Reading the mutations in an antibody against a bacterial regulator

The target is the bacterial anaerobic benzoate catabolism transcriptional regulator.

Target sequence: MSIESKSILDIFARNVKKRRNELGISQEKLAELSGLHRTYIGMIERSEKNITLLNIQKISKALNVEISTLLKEE

Starting antibody Fv, with each chain numbered sequentially: VH: QVQLVQSGAEVKKPGASVKVSCKASGYTFTEHAMHWVRQAPGQGLEWMGRITPDDGDTKYAPRLQDRVTMTRDTSTSTVYMELSSLRSEDTAVYYCARPADFGDGGIYYWGQGTTVTVSS VL: DVVMTQSPLSLPVTLGQPASISCKSSQSLLLGKGILILNWFQQRPGQSPRRLIYEASKRDSGVPDRFSGSGSGTDFTLKISRVEAEDVGVYYCMQALYSPVTFGQGTRLEIK

Co-folded model of the target and the binder:
Amino acid sequence: MSIESKSILDIFARNVKKRRNELGISQEKLAELSGLHRTYIGMIERSEKNITLLNIQKISKALNVEISTLLKEE
Amino acid sequence: QVQLVQSGAEVKKPGASVKVSCKASGYTFTEHAMHWVRQAPGQGLEWMGRITPDDGDTKYAPRLQDRVTMTRDTSTSTVYMELSSLRSEDTAVYYCARPADFGDGGIYYWGQGTTVTVSS
Amino acid sequence: DVVMTQSPLSLPVTLGQPASISCKSSQSLLLGKGILILNWFQQRPGQSPRRLIYEASKRDSGVPDRFSGSGSGTDFTLKISRVEAEDVGVYYCMQALYSPVTFGQGTRLEIK
Repeated sequence: MSIESKSILDIFARNVKKRRNELGISQEKLAELSGLHRTYIGMIERSEKNITLLNIQKISKALNVEISTLLKEE
Repeated sequence: QVQLVQSGAEVKKPGASVKVSCKASGYTFTEHAMHWVRQAPGQGLEWMGRITPDDGDTKYAPRLQDRVTMTRDTSTSTVYMELSSLRSEDTAVYYCARPADFGDGGIYYWGQGTTVTVSS
Repeated sequence: DVVMTQSPLSLPVTLGQPASISCKSSQSLLLGKGILILNWFQQRPGQSPRRLIYEASKRDSGVPDRFSGSGSGTDFTLKISRVEAEDVGVYYCMQALYSPVTFGQGTRLEIK
């Protein structure tokens, strides 16, 4: 799979990891806060899941940021 | 055991720049953000910014964003903080700091501090 | 910016007596359903800060049980049940939920 066909998943993964690290919380803690499995959080951060819009919302709330922040390339 | 070892004290003139280093050991360097916090003599703590070492992404305190630059060298597990256009009010102890391993929120490990003195 | 307001700023205490430090944030520090992103630090003279408390109420390993933290939302308290000579220093609360990370002004604890 080309890097371009996965670019939005990679952007999301990177932004989730960056925000989680900024807060100083673990993947396990993010899983607890979002109501998602810890293995799912790991897969998201490795760009291994085509995440649903509703799960994006759960993660954005758990990280206390707008959904747009997690989808923005910076 | 996690260690954050900073470069030595610096004396600078107003208008100059200073670059402080923080060498990390005892953990996987790219797994944790590194924060910089400074403390003027007799004053409180002021957060300056953070860097994520795996991609070098930075976020800076708005008060300092025009003058501060943070970089890292993953081959040496070292983070750098450079502050330009120095003023006497930048006289402070500068700390690098890192979250706990458990990811419990906030900051836990601290470097020993680097004194930067800005005087005419 | 989230303002962290500590009181008192100066706290003289008799050895063996309790001490209490208040920290108030201008916004709730609750992340999600259940963790407060509020740390307490002790800074002894001439030393780097040392974290005592995380998640507002949880004590780090090696921190004496005479230290306790409590609070909710915006109001937080650090208590020392019996002050010892080694407790002299400045105490800071810190929030890390919002950028920029912000600290309280510090509370200087001294033995009178």

Every structure and binding outcome here is computed, and none has been measured.

What happens when we mutate heavy-chain glycine 105 to glutamine? The design scores below the starting antibody, which stays in place. Neither can be positioned reliably on the target, so there are no contacts to explain the difference.

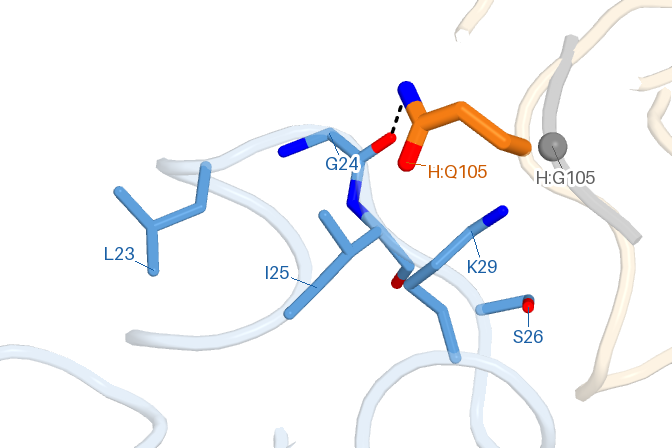
Heavy-chain glycine 105 (gray) to glutamine (orange), with the old binder laid onto the new pose and target Leu23, Gly24, Ile25, Ser26 and Lys29 in blue. In every panel, a dashed line is a polar contact in that particular model; a bond that most other predictions lack is treated as absent in the text.

How does light-chain serine 99 to glycine fare? It underperforms the start in silico and is set aside. Glycine generally makes a loop more flexible, but the binding geometry is again too uncertain to show a cause.

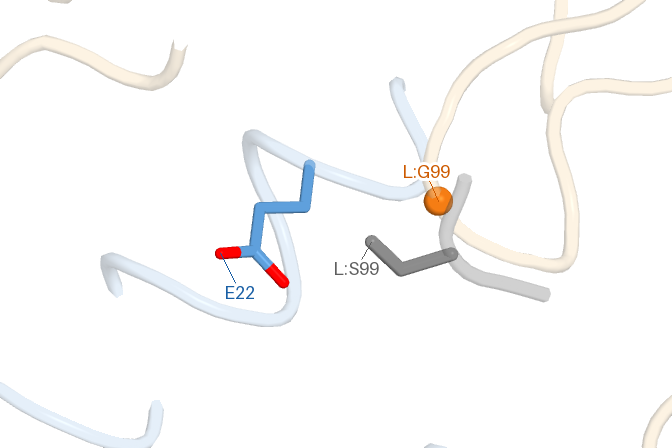
Light-chain serine 99 to glycine, shown with target Glu22.

What about light-chain leucine 31 to isoleucine? The calculation rates it about level with the start, so leucine stays. The two hydrophobic side chains differ only in where they branch, and neither design has a dependable model of the complex.

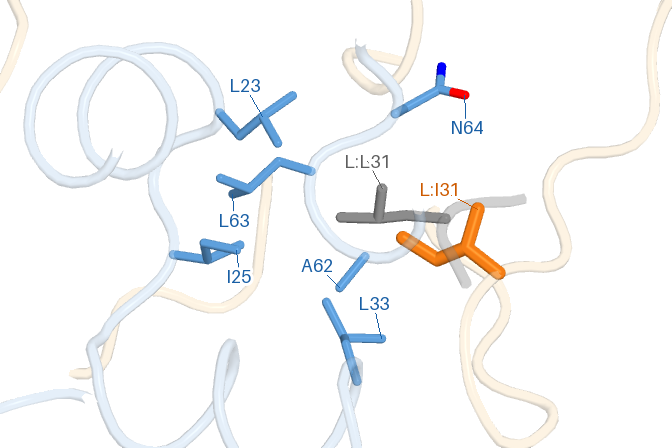
Light-chain leucine 31 to isoleucine, with target residues including Leu33, Ala62 and Asn64.

Does heavy-chain threonine 30 to alanine make a difference? Predicted binding is essentially unchanged, and the start remains the best design so far. The alanine, in the first heavy-chain binding loop, makes no consistent contact with the target, which suggests that it lies outside the interface.

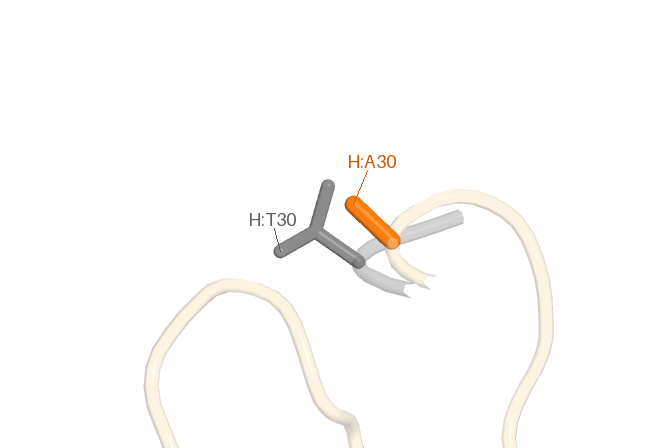
Heavy-chain threonine 30 to alanine, with no target residue near enough to draw.

What does light-chain alanine 96 to isoleucine do? It is predicted to strengthen binding by a wide margin, giving a new best design so far. Where the starting antibody had no clear placement, this design sets Ile96, in the third light-chain loop, against target Leu23. The larger hydrophobic side chain probably reaches a surface that alanine's lone methyl group cannot cover, helping to anchor the antibody. Ile96 is carried forward.

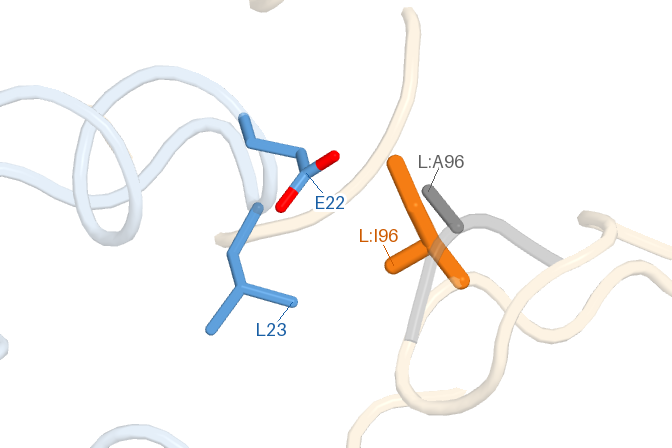
Light-chain alanine 96 to isoleucine, beside target Glu22 and Leu23.

And if we change heavy-chain phenylalanine 102 to leucine? The design scores about the same as the best so far and is not kept. Both residues, in the third heavy-chain loop, only graze target Ser26, so the aromatic ring seems to offer little that leucine cannot.

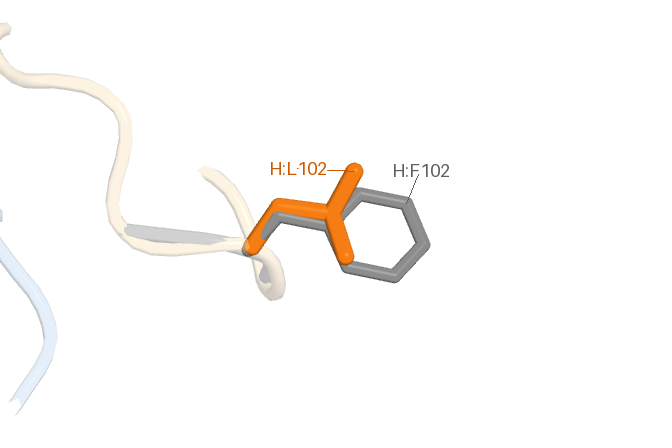
Heavy-chain phenylalanine 102 to leucine, with no target residue within drawing range.

What comes of mutating heavy-chain glycine 103 to serine? The calculation strongly disfavors it, and glycine stays. Gly103 forms a hydrogen bond from backbone to backbone with target Ser26, whereas serine merely brushes the target's Gly24, Ile25 and Ser26. The light chain also loses contacts: Ile35 with target Glu32, Ile96 with target Leu23, and the Leu97 backbone hydrogen bond to target Asn64. Such widespread losses suggest that a side chain here alters how the loop fits, and with it how the antibody sits.

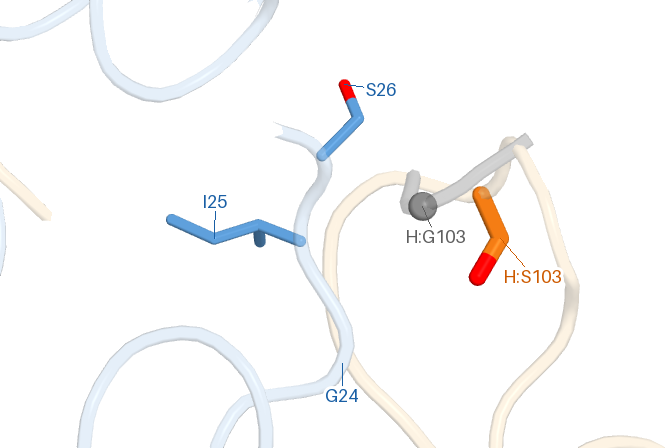
Heavy-chain glycine 103 to serine, alongside target Gly24, Ile25 and Ser26.

How does the complex respond to light-chain leucine 97 to tyrosine? The mutation is predicted to destabilize it greatly and is dropped. Tyrosine keeps leucine's backbone hydrogen bonds to target Arg19 and Asn64, rests against that asparagine, and adds hydrogen bonds to the backbone of target Lys61 and Ala62. Heavy-chain His35 and Thr52 gain contacts too, but light-chain Leu31 comes away from target Ala62 and Asn64. The bulky ring may displace that neighbor, though the contacts alone do not explain so large a drop.

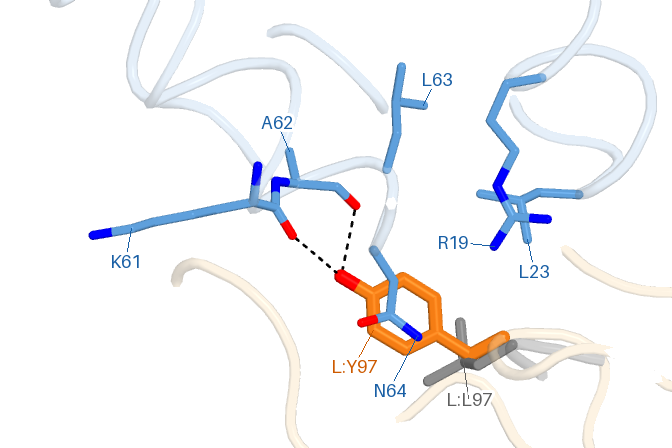
Light-chain leucine 97 to tyrosine, with target residues including Arg19, Lys61, Ala62 and Asn64.

Where does light-chain glycine 32 to methionine land? It roughly ties the best design so far in silico and is not adopted. Glycine, in the first light-chain loop, hardly reaches target Leu33. Methionine lies against target Leu33 and Lys61, and light-chain Lys33 also meets that leucine. These gains may be offset by two losses: the salt bridge from heavy-chain Asp55 to target Lys18, and the contact between light-chain Leu31 and target Ala62.

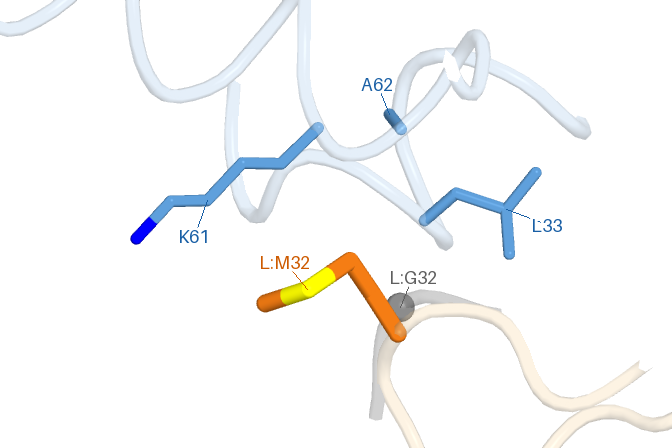
Light-chain glycine 32 to methionine, near target Leu33, Lys61 and Ala62.

What is the effect of heavy-chain threonine 52 to leucine? This design scores above the best so far and replaces it. Threonine, in the second heavy-chain loop, makes only glancing contact with target Lys18, while leucine settles against it. Lysine has a long hydrocarbon stem beneath its charged tip, which makes it a reasonable partner for a hydrophobic residue. That packing appears to outweigh the lost contact between light-chain Leu31 and target Ala62.

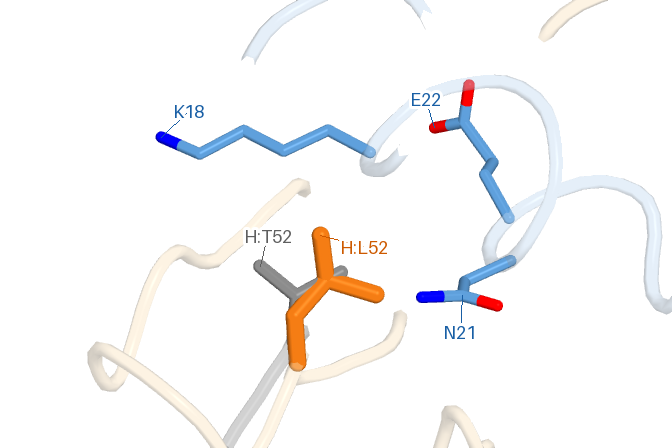
Heavy-chain threonine 52 to leucine, with target Lys18, Asn21 and Glu22.

What if we mutate heavy-chain lysine 59 to tyrosine? Binding is predicted to weaken, so lysine is retained. Lys59 lies along target Glu22 and forms a salt bridge with it, although it also sits near the positive charge of target Arg19. Tyrosine makes no lasting target contact. Light-chain Leu31 regains target Ala62, but the salt bridge and its packing seem to be worth more than that contact or any relief from repulsion.

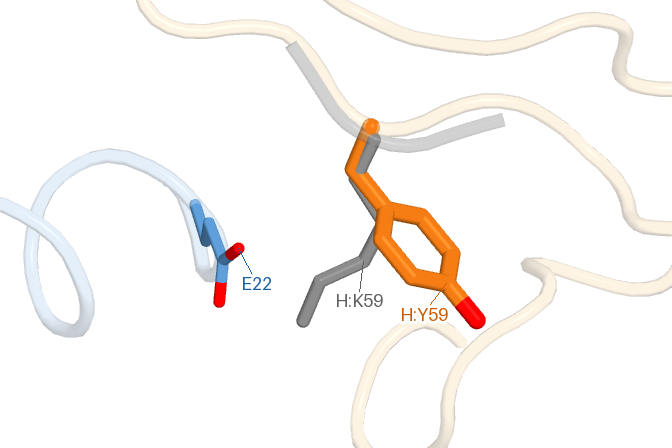
Heavy-chain lysine 59 to tyrosine, shown with target Glu22.

How does light-chain tyrosine 98 to serine compare? It underperforms the best design so far in silico and goes no further. Tyrosine leans on target Asn64, while the much shorter serine finds no stable partner on the target. The backbone hydrogen bond from light-chain Leu97 to the same asparagine also disappears, although light-chain Leu31 recovers target Ala62. The ring may help to hold its own loop in position.

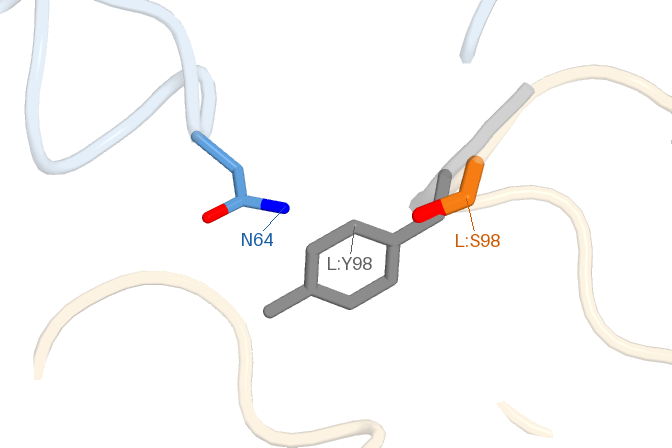
Light-chain tyrosine 98 to serine, shown with target Asn64.

What follows from light-chain glycine 32 to proline? The mutation is predicted to stabilize the complex, and it joins light-chain Ile96 and heavy-chain Leu52 in the best design so far. Where glycine only skimmed target Leu33, proline fits against target Lys61 and Ala62. Light-chain Lys33 gains packing with target Leu33, while light-chain Tyr98 loses its contact with target Asn64. Methionine also added packing here without a predicted benefit, so proline's advantage may come from stiffening the loop or from exactly where its ring sits.

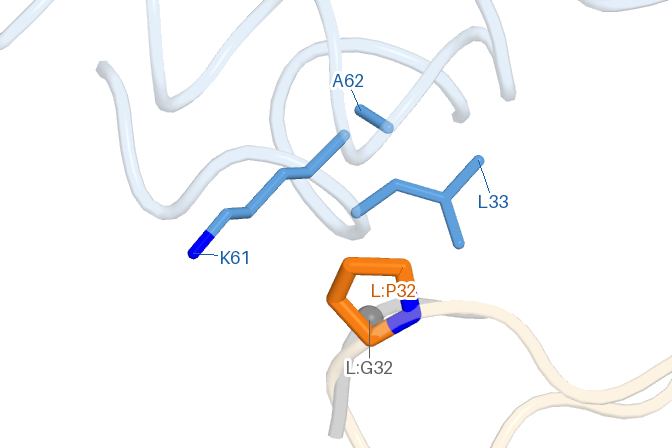
Light-chain glycine 32 to proline, near target Leu33, Lys61 and Ala62.

What does the calculation make of heavy-chain glycine 103 to threonine? It disfavors the mutation, which is left out. Threonine preserves glycine's backbone hydrogen bond with target Ser26, adds another bond to that residue's backbone, and presses against target Gly24, Ile25 and Ser26. However, heavy-chain Phe102 loses its own backbone hydrogen bond to target Ser26. As with serine, making room for a side chain seems to disturb contacts beyond the mutated position.

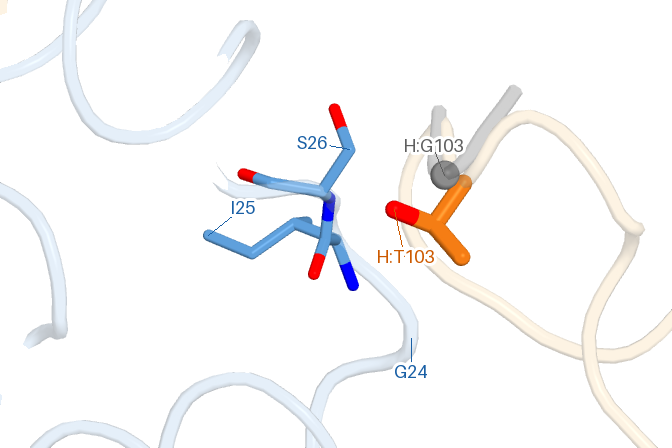
Heavy-chain glycine 103 to threonine, alongside target Gly24, Ile25 and Ser26.

Does light-chain isoleucine 35 to valine change the picture? Predicted binding holds about steady, and isoleucine stays. Isoleucine touches target Glu32 and Leu33, whereas valine, one carbon smaller, keeps only the leucine contact. Light-chain Leu97 meanwhile gains packing with target Asn64. Either the lost contact matters little or the new one compensates.

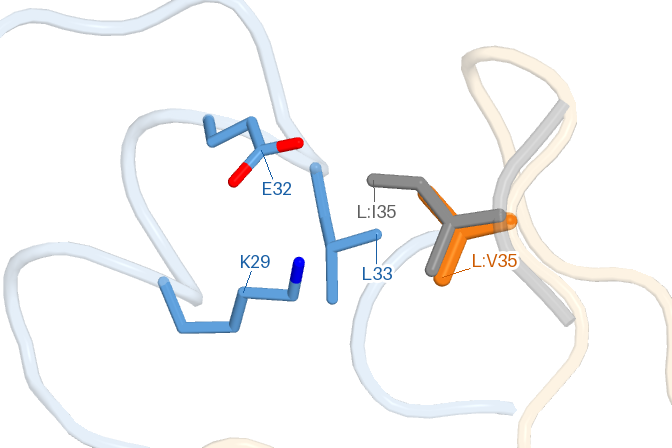
Light-chain isoleucine 35 to valine, with target Lys29, Glu32 and Leu33.

How about heavy-chain glycine 103 to leucine? The design scores below the best so far and is set aside. Leucine keeps the backbone hydrogen bond with target Ser26 and adds packing across target Gly24, Ile25 and Ser26, while heavy-chain Asp104 gains a backbone bond with target Gly24. Yet heavy-chain Phe102 again loses its bond to target Ser26. Since both polar and hydrophobic replacements are disfavored, this loop probably depends on glycine's small size or backbone freedom.

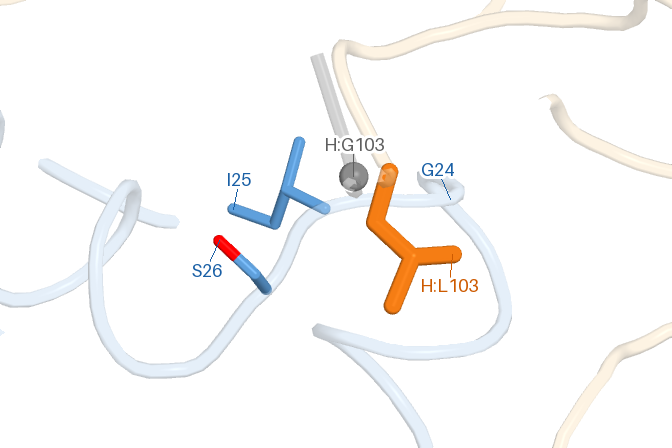
Heavy-chain glycine 103 to leucine, alongside target Gly24, Ile25 and Ser26.

What happens with heavy-chain aspartate 57 to glutamate? The calculation shows no real preference, so aspartate remains. Both acids lie against target Lys18 and form a salt bridge with it. The flexible lysine can presumably accommodate either length as long as the negative charge is there.

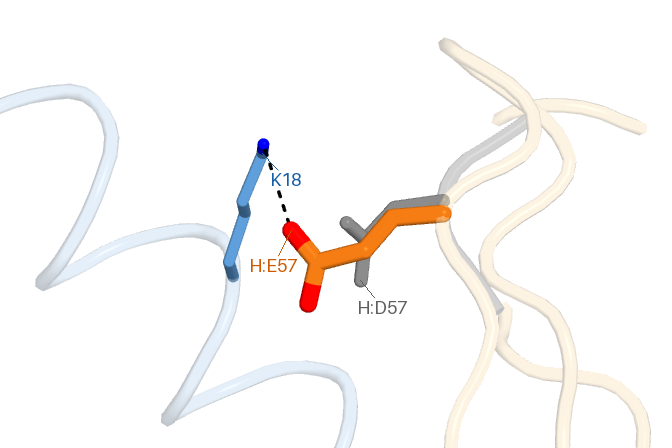
Heavy-chain aspartate 57 to glutamate, beside target Lys18.

The best design overall combines light-chain alanine 96 to isoleucine, heavy-chain threonine 52 to leucine and light-chain glycine 32 to proline. It far outperforms the start in silico, and its interface is predicted with confidence.

Its sequence: VH: QVQLVQSGAEVKKPGASVKVSCKASGYTFTEHAMHWVRQAPGQGLEWMGRILPDDGDTKYAPRLQDRVTMTRDTSTSTVYMELSSLRSEDTAVYYCARPADFGDGGIYYWGQGTTVTVSS VL: DVVMTQSPLSLPVTLGQPASISCKSSQSLLLPKGILILNWFQQRPGQSPRRLIYEASKRDSGVPDRFSGSGSGTDFTLKISRVEAEDVGVYYCMQILYSPVTFGQGTRLEIK

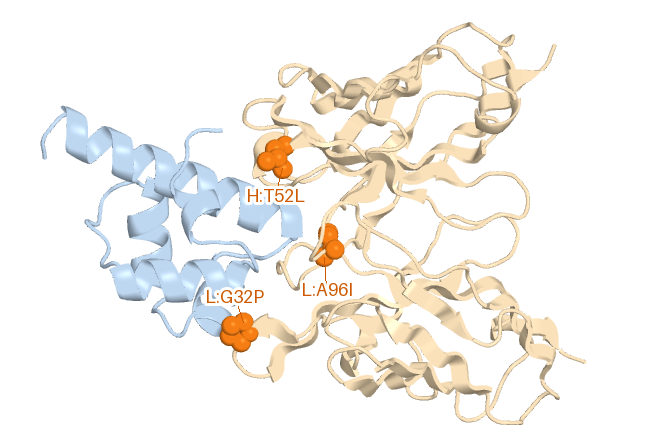
The whole final complex, with the target in pale blue, the antibody in pale orange and the side chains that differ from the start as orange spheres.

So what does this target want from a binder? Along the target helix that carries Lys17, Lys18 and Glu22, the predictions favor complementary charges. Heavy-chain Asp54 pairs with target Lys17, heavy-chain Asp55 and Asp57 with target Lys18, and heavy-chain Arg50 and Lys59 with target Glu22. Either acid serves at heavy-chain position 57, and leucine at heavy-chain position 52 adds nonpolar packing among these charges. Elsewhere, light-chain Glu55 pairs with target Lys29, though the like-charged light-chain Lys58 is close by.

From target Leu23 to Ser26, the predictions favor a close approach by the antibody's backbone. Heavy-chain Phe102, Gly103, Gly105 and Gly106 all make backbone hydrogen bonds to this stretch, and heavy-chain Pro99 rests on target Gly24. From the light chain, the models prefer well-placed hydrophobic side chains: Ile96 on target Leu23, Pro32 on target Lys61 and Ala62, and Leu31 and Ile35 around target Leu33.

The calculations argue against replacing heavy-chain Gly103, putting glutamine at heavy-chain position 105 or trading heavy-chain Lys59 for tyrosine. In the light chain, they disfavor tyrosine at 97, serine at 98 and glycine at 99. Several designs gain contacts and still score lower, so what the predictions favor is added packing that leaves the salt bridges and the fit of the glycine-rich loop intact.